Client: The target is a DUF6795 domain-containing protein from Microbulbifer: MQKKHKFKLFLISFLLIAISPGGTNAMASFNPFKACTFSEMKIKLTLNGEPVSGAKITRSIQWQKEWIDTFTSDEDGIAVLPAKFSNSLTQVLPVEFVVSQAIDVSYENKNYEVWVYAKRSPGENSEMGKPLNLTCELTDETRLEEIFDSALLTSCQFN

The starting nanobody is: QVQLQESGGGLVQPGGSLRLSCAASGFTFSDYALYWVRQAPGEGREWVSVIRIDGDKKYYADSVKGRFTIARDNVKNTLYLLMDSLKSDDTAVYYCAASPERVFFREPYAHWGQGTQVTVSS

Structure prediction before any mutation:
């Protein structure tokens, strides 16, 4: 009889019972407690159609507390924002998974709100159901869309 | 306590206009993004319009863009929806809602009104 829950292979009564994941290990990609709080995003920035190099890209991820990192667009206006993961107790506790995501771009003393979303599933690419490849023309106005029972505020186009 | 009360709904002919109002109390109105959401019979709730705290950032669903105008009066703690060129598809109960900050990303619509009926029919 196989124990199916909470694996680190210790005591059967404790290690495997309640249904779900154990502690973190070196193969974190298979940790069932691990949640994707922001999927990998490739973003290309343009201003009036021209690549925006050297823009500061600030990513805010808020789940329980705010976590912030920053990126800089390259000579082609491109930045790759790596996926962010967290060990999530909400997958085993009766707490709703809702992660606030924001991308703000600062360029030439102007700020642009290009992405604001509530991620409601811990799966990679659950935001849009596909890899996040975006082109953001900084002169474009933001729009609000409903996506998967959540709202997306963005000025960007999906590629 | 927190209260949102809609008014200004009614029966109107196609092509007509209505102004909805939402009176708010019990929270700091100027700290909240404000929303109009509608629900047609037998359907789920559909967002209509959003106005951010700075008042200059306004968003409209494609189905109402160019016909509806959202506005806020932070002195009177009142949200408005000016509806022009009304169509039968606009028939719904219209709710106002308020949420702090970038609400669509932590909590969907923190406070809700009771709704006001808008009926567009010949």
């Amino acid at each position: 009889m196989q124990k199916k829950h909470k694996f680190k292979l210790f005591l059967i009564s404790f290690l495997l019972i309640a249904i779900s994941p154990g502690g973190t290990n070196a193969m974190a990609s298979f940790n069932p407690f691990k949640a994707c709080t922001f999927s990998e995003m490739k973003i290309k920035l343009t201003l009036n159609g021209e690549p925006v190099s050297g823009a500061k890209i600030t990513r805010s991820i808020q789940w329980q507390k705010e976590w912030i990192d920053t990126f800089t667009s390259d000579e082609d206006g491109i930045a790759v924002l790596p996926a962010k993961f967290s060990n999530s107790l909400t997958q085993v506790l009766p707490v709703e998974f809702v992660v606030s995501q924001a991308i703000d771009v600062s360029y030439e003393n102007k700020n642009y709100e290009v992405w604001v979303y509530a991620k409601r599933s811990p799966g990679e690419n659950s935001e849009m159901g596909k890899p996040l490849n975006l082109t953001c023309e900084l002169t474009d106005e933001t729009r609000l869309e409903e996506i998967f029972d959540s709202a997306l505020l963005t000025s960007c186009q999906f590629n | 306590q927190v209260q949102l009360q809609e008014s200004g709904g009614g029966l109107v002919q196609p092509g007509g206009s209505l102004r909805l109002s939402c009176a708010a109390s019990g929270f700091t109105f100027s700290d909240y993004a404000l929303y109009w959401v509608r629900q047609a019979p037998g359907e789920g709730r559909e967002w209509v319009s959003v106005i951010r705290i700075d008042g200059d950032k306004k968003y409209y669903a494609d189905s109402v863009k160019g016909r509806f105008t959202i506005a806020r009066d932070n002195v009177k703690n009142t949200l408005y929806l000016l509806m022009d060129s009304l169509k039968s598809d606009d028939t719904a109960v219209y709710y106002c809602a308020a949420s702090p900050e970038r609400v669509f990303f932590r909590e969907p619509y923190a406070h809700w009104g009771q709704g006001t009926q808008v009926t567009v029919s010949s």

Consultant: All structures and outcomes here are computed predictions, not experimental measurements.

Client: The binder's Y59, in CDR2, hydrogen-bonds to target T142 and touches R143, L144 and L153. In CDR3, R102 forms salt bridges with target D104 and E113, and F105 rests on A151. Does combining Y59H, R102L and F105L hurt binding?

Consultant: Yes, it hurts predicted binding badly. No reliable pose emerges, and the blame can't be divided among the substitutions.

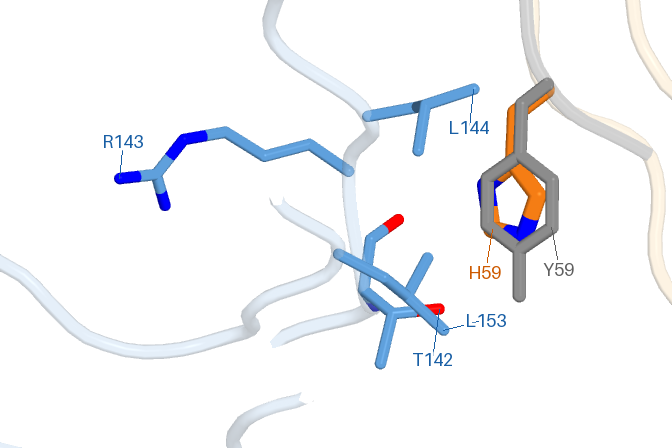
Y59H overlaid on the earlier pose, with the old side chain gray, the new one orange, and target T142, R143, L144 and L153 blue. Throughout, dashed lines are the polar contacts of just the one model drawn; the discussion ignores those that don't recur across predictions.

Client: R102 also touches target A102 and V116. Assuming the R102S variant were built, would it beat the starting template?

Consultant: Probably not; it would fall far short. It finds no convincing placement, plausibly because serine can neither reach nor offset the target's acidic side chains.

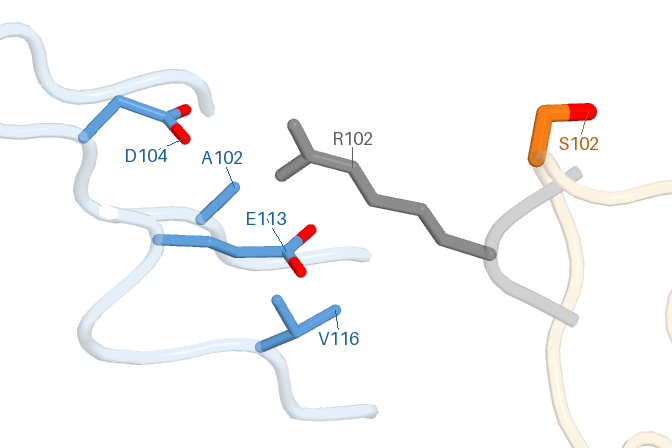
R102S overlaid on the earlier pose, with target A102, D104, E113 and V116.

Client: Binder F104 grazes target L153. Which direction does binding move with F104Y plus Y59F and F105V, which alter the T142 and A151 contacts?

Consultant: Sharply downward, in the prediction, with no trustworthy pose. Y59F removes a hydrogen-bonding hydroxyl, but any of the three could be responsible.

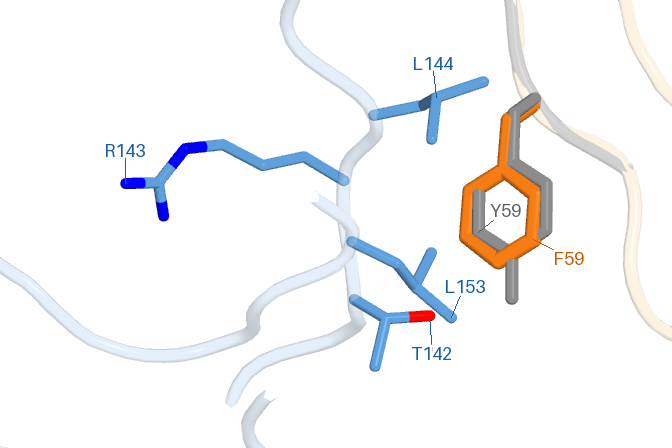
Y59F overlaid on the earlier pose, with target T142, R143, L144 and L153.

Client: V103, in CDR3, has no steady target contact. Any binding penalty from V103Y?

Consultant: None predicted, and no bonus either, so the template stays. Tyrosine hydrogen-bonds to target Q62 and touches S100. However, the pose shifts, separating Y59 from target R143 and R102 from V116, which may cancel the gain.

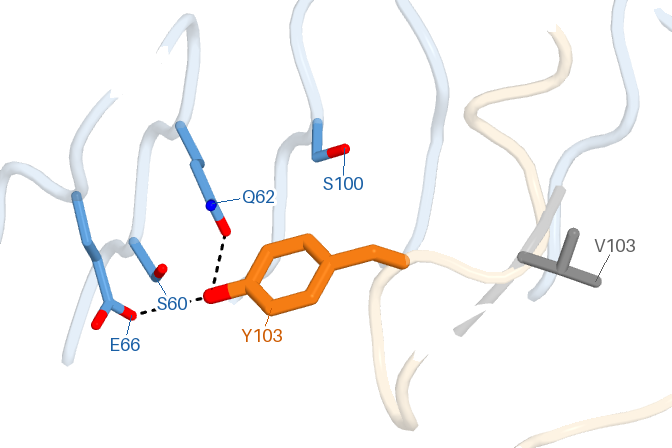
V103Y with target S60, Q62, E66 and S100.

Client: Evaluate F104L, at that glancing contact with target L153: better binder, worse binder, or equivalent?

Consultant: Worse binder, as modelled on this template. The pose is uncertain, so contacts don't explain the loss.

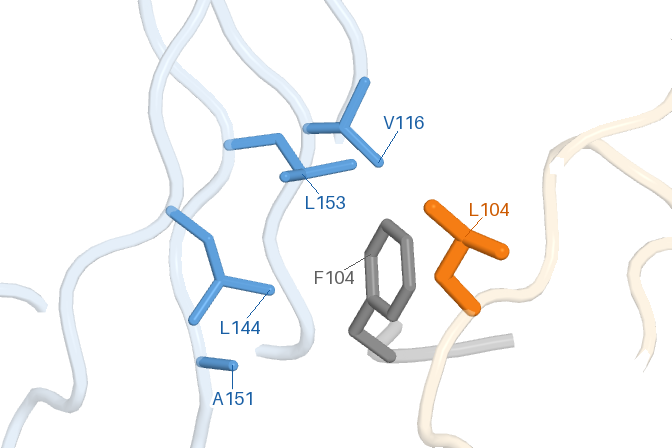
F104L with target V116, L144, A151 and L153.

Client: R106, in CDR3, brushes target Q62, V98 and S100. Does R106N hurt binding?

Consultant: No, it is predicted to help, and this becomes the template. Asparagine nestles against target V98 and hydrogen-bonds to its backbone and to S100, suggesting that a short amide suits this spot. As the pose shifts, F104 gains target V116, while R102 loses it and Y59 loses R143.

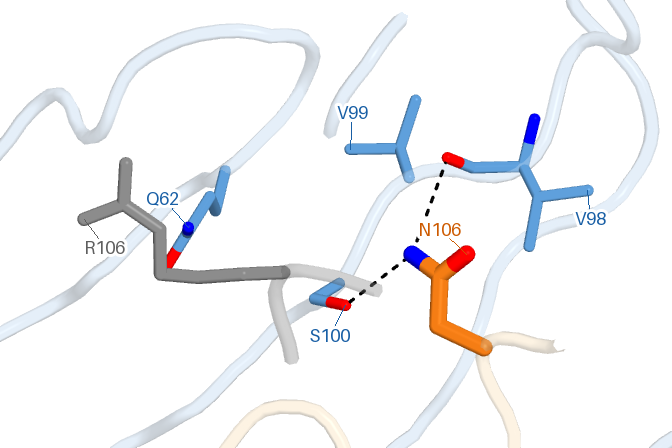
R106N, with the old binder overlaid on the new pose, beside target Q62, V98 and S100.

Client: R102 now keeps its salt bridge to target D104. If built, would the R102V variant beat the template?

Consultant: Probably not; it would trail by a wide margin. The nanobody docks differently, with valine against target L153. The arginine's charge may help set the orientation.

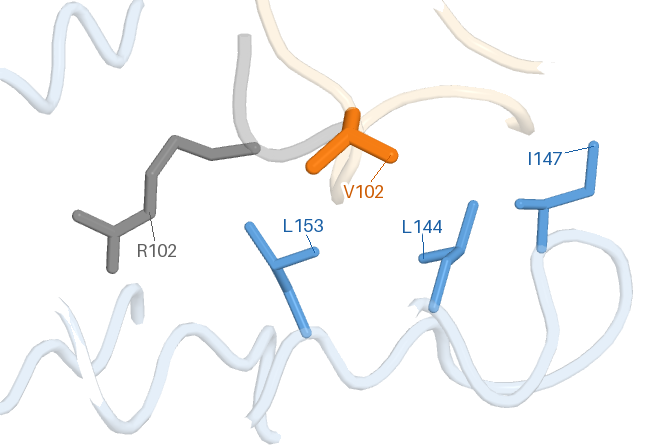
R102V, with the old binder overlaid on the new pose, beside target L144, I147 and L153.

Client: Which way does binding move with R102E, at that same salt bridge?

Consultant: Predicted binding drops steeply, with no dependable pose. Glutamate is probably repelled by the target's acidic patch, though the neutral replacements suggest that losing arginine is costly enough.

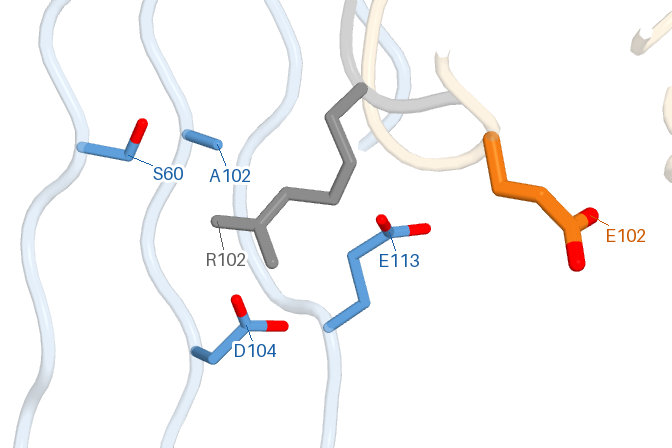
R102E overlaid on the earlier pose, with target S60, A102, D104 and E113.

Client: Y59 lies against target T142 and L153, N106 bonds to V98 and S100, and CDR3's Y109 touches Q62. Any penalty from Y59L, N106T and Y109T together?

Consultant: Yes, a heavy predicted penalty, and no clear placement. Threonine might miss the asparagine's hydrogen bonds, but this variant doesn't isolate that.

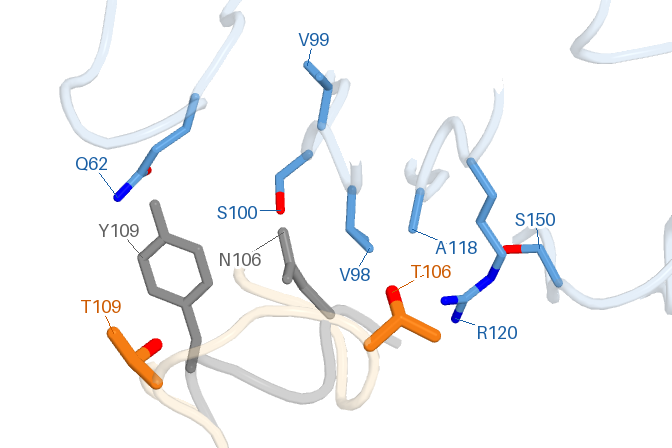
N106T and Y109T overlaid on the earlier pose, with target Q62, V98, S100 and R120.

Client: Evaluate Y59L alone, where tyrosine meets target T142 and L153: better, worse or equivalent?

Consultant: A far worse binder, by prediction, again without a reliable pose. Leucine may lack the reach or polar tip this site favors. It could account for the previous loss, leaving both threonines unjudged.

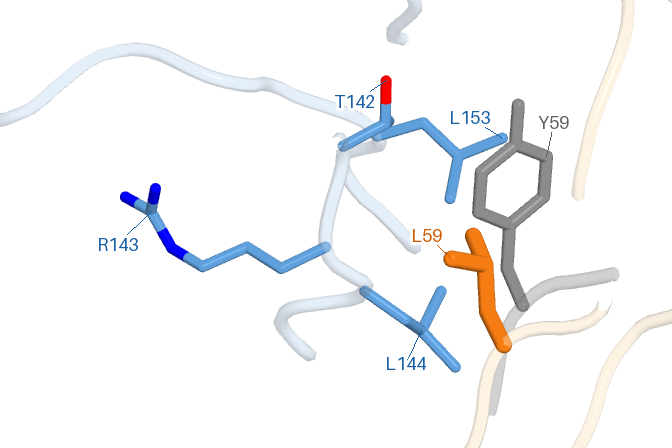
Y59L with target T142, R143, L144 and L153.

Client: With N106 in place, F104 sits against target V116 and L153. Does F104L hurt binding here?

Consultant: No, it helps predicted binding and joins the template. Leucine keeps the V116 contact, V103 gains target Q62, and R102 trades target D104 for E66. The same substitution loses alongside R106, so its benefit probably depends on how N106 seats the loop.

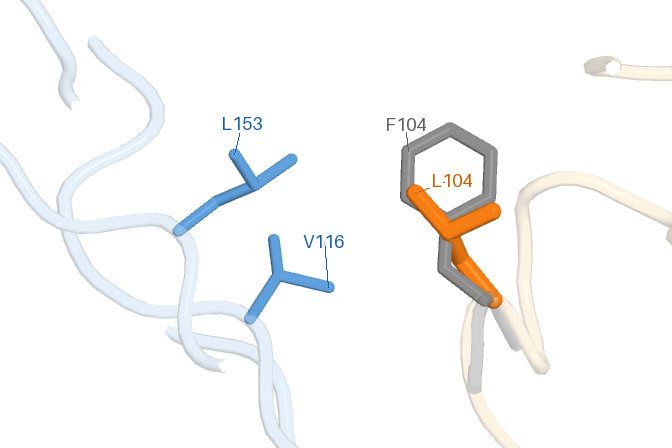
F104L with target V116 and L153.

Client: V50, in CDR2, touches target L144. Would a V50Y variant outdo the template?

Consultant: Probably not; it is expected to fall far short. No credible pose appears, perhaps because tyrosine is too bulky for the space beside L144.

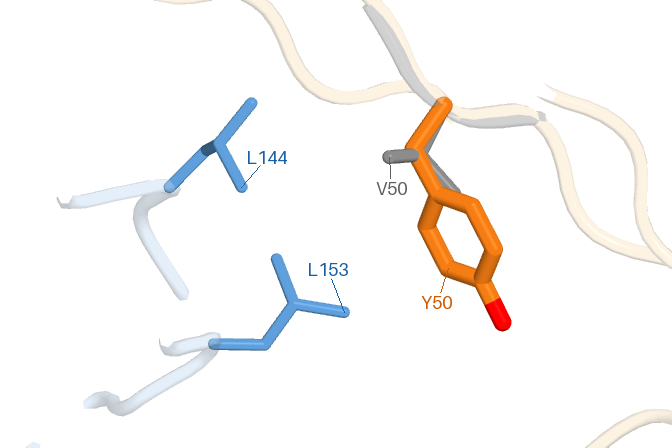
V50Y overlaid on the earlier pose, with target L144 and L153.

Client: E107, in CDR3, forms a salt bridge with target R120. Which direction does binding move with E107D?

Consultant: Far downward, as computed. Aspartate keeps the charge but only skims R120, probably because it is one carbon shorter. The pose shifts, and framework E46 and W47 lose contacts with target E146. W47 gains target L144, and R102 regains A102 and D104, evidently without making up the difference.

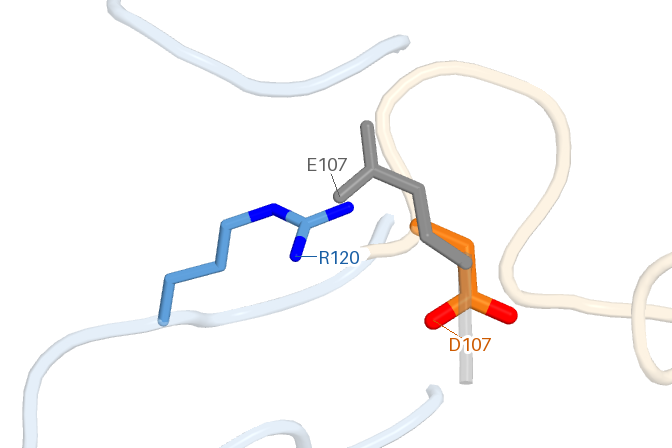
E107D with target R120.

Client: Y59 touches target T142 and L153, V103 meets Q62 and S100, and Y109 now only grazes Q62 and Q64. Any penalty from Y59Q, V103Y and Y109L together?

Consultant: None; it's a predicted bonus, and all three enter the template. Q59 lies against target R143 and L153, Y103 keeps Q62 and S100, and L109 brushes Q62. E46 and W47 give up contacts with target E146, and F105 loses V116. These contacts don't clearly explain the gain, and no single substitution can claim it.

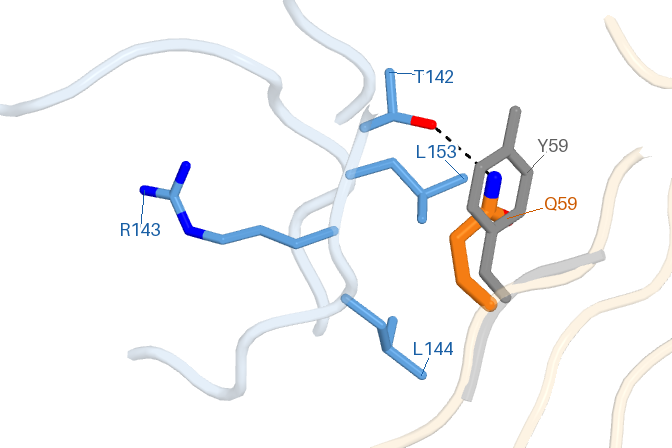
Y59Q with target T142, R143, L144 and L153.

Client: Q59 and Y103 hold those contacts, and N106 bonds to target V98 and S100. Evaluate Q59Y, Y103N and N106R together: better, worse or equivalent?

Consultant: Worse binder, the predictions say. Y59 returns to target T142 and L153, N103 has no lasting contact, and R106 keeps the V98 backbone bond but lacks the one to S100. Binder K65 gains a salt bridge to target E141, while R45 and W47 lose contacts with D149. A looser fit around target Q62 and S100 may contribute, though the effects can't be separated.

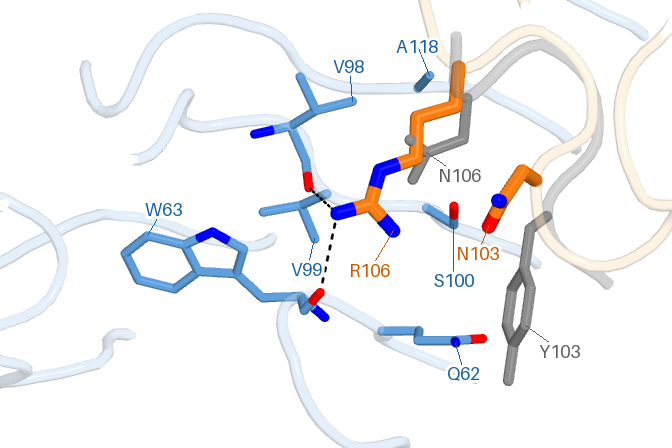
N106R and Y103N with target Q62, V98 and S100.

Client: Which variant is best overall?

Consultant: The one carrying Y59Q, V103Y, F104L, R106N and Y109L. It has a confidently modelled interface and is predicted to bind far better than the start: QVQLQESGGGLVQPGGSLRLSCAASGFTFSDYALYWVRQAPGEGREWVSVIRIDGDKKQYADSVKGRFTIARDNVKNTLYLLMDSLKSDDTAVYYCAASPERYLFNEPLAHWGQGTQVTVSS

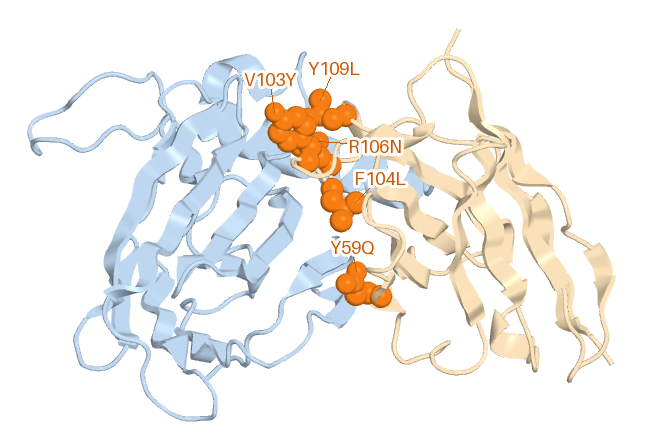
The final complex, with the target pale blue, the binder pale orange and the substituted side chains as orange spheres.

Client: What does this target want from a binder?

Consultant: The predictions favor a CDR3 with long, charged side chains at two positions: R102 facing the target's acidic residues, E66 in the final pose, and E107 reaching R120. Between them, they favor asparagine at 106, hydrogen-bonding to target V98 and S100, and, once that is present, leucine at 104. L104 and F105 together cover the target's hydrophobic L144, A151 and L153, while position 103 accepts valine or tyrosine.

In CDR2, they favor a compact valine at 50 and tyrosine or glutamine at 59, the latter supported only alongside Y103 and L109. The binder's R52 pairs with target E113, R45 pairs with D149, and W47 covers E146 and A151, though no variant tests those positions.

They argue against neutral or acidic replacements at 102, a shorter acid at 107, a bulky ring at 50 and leucine at 59. They also suggest judging each substitution on the current template, since a nearby change can reverse its effect.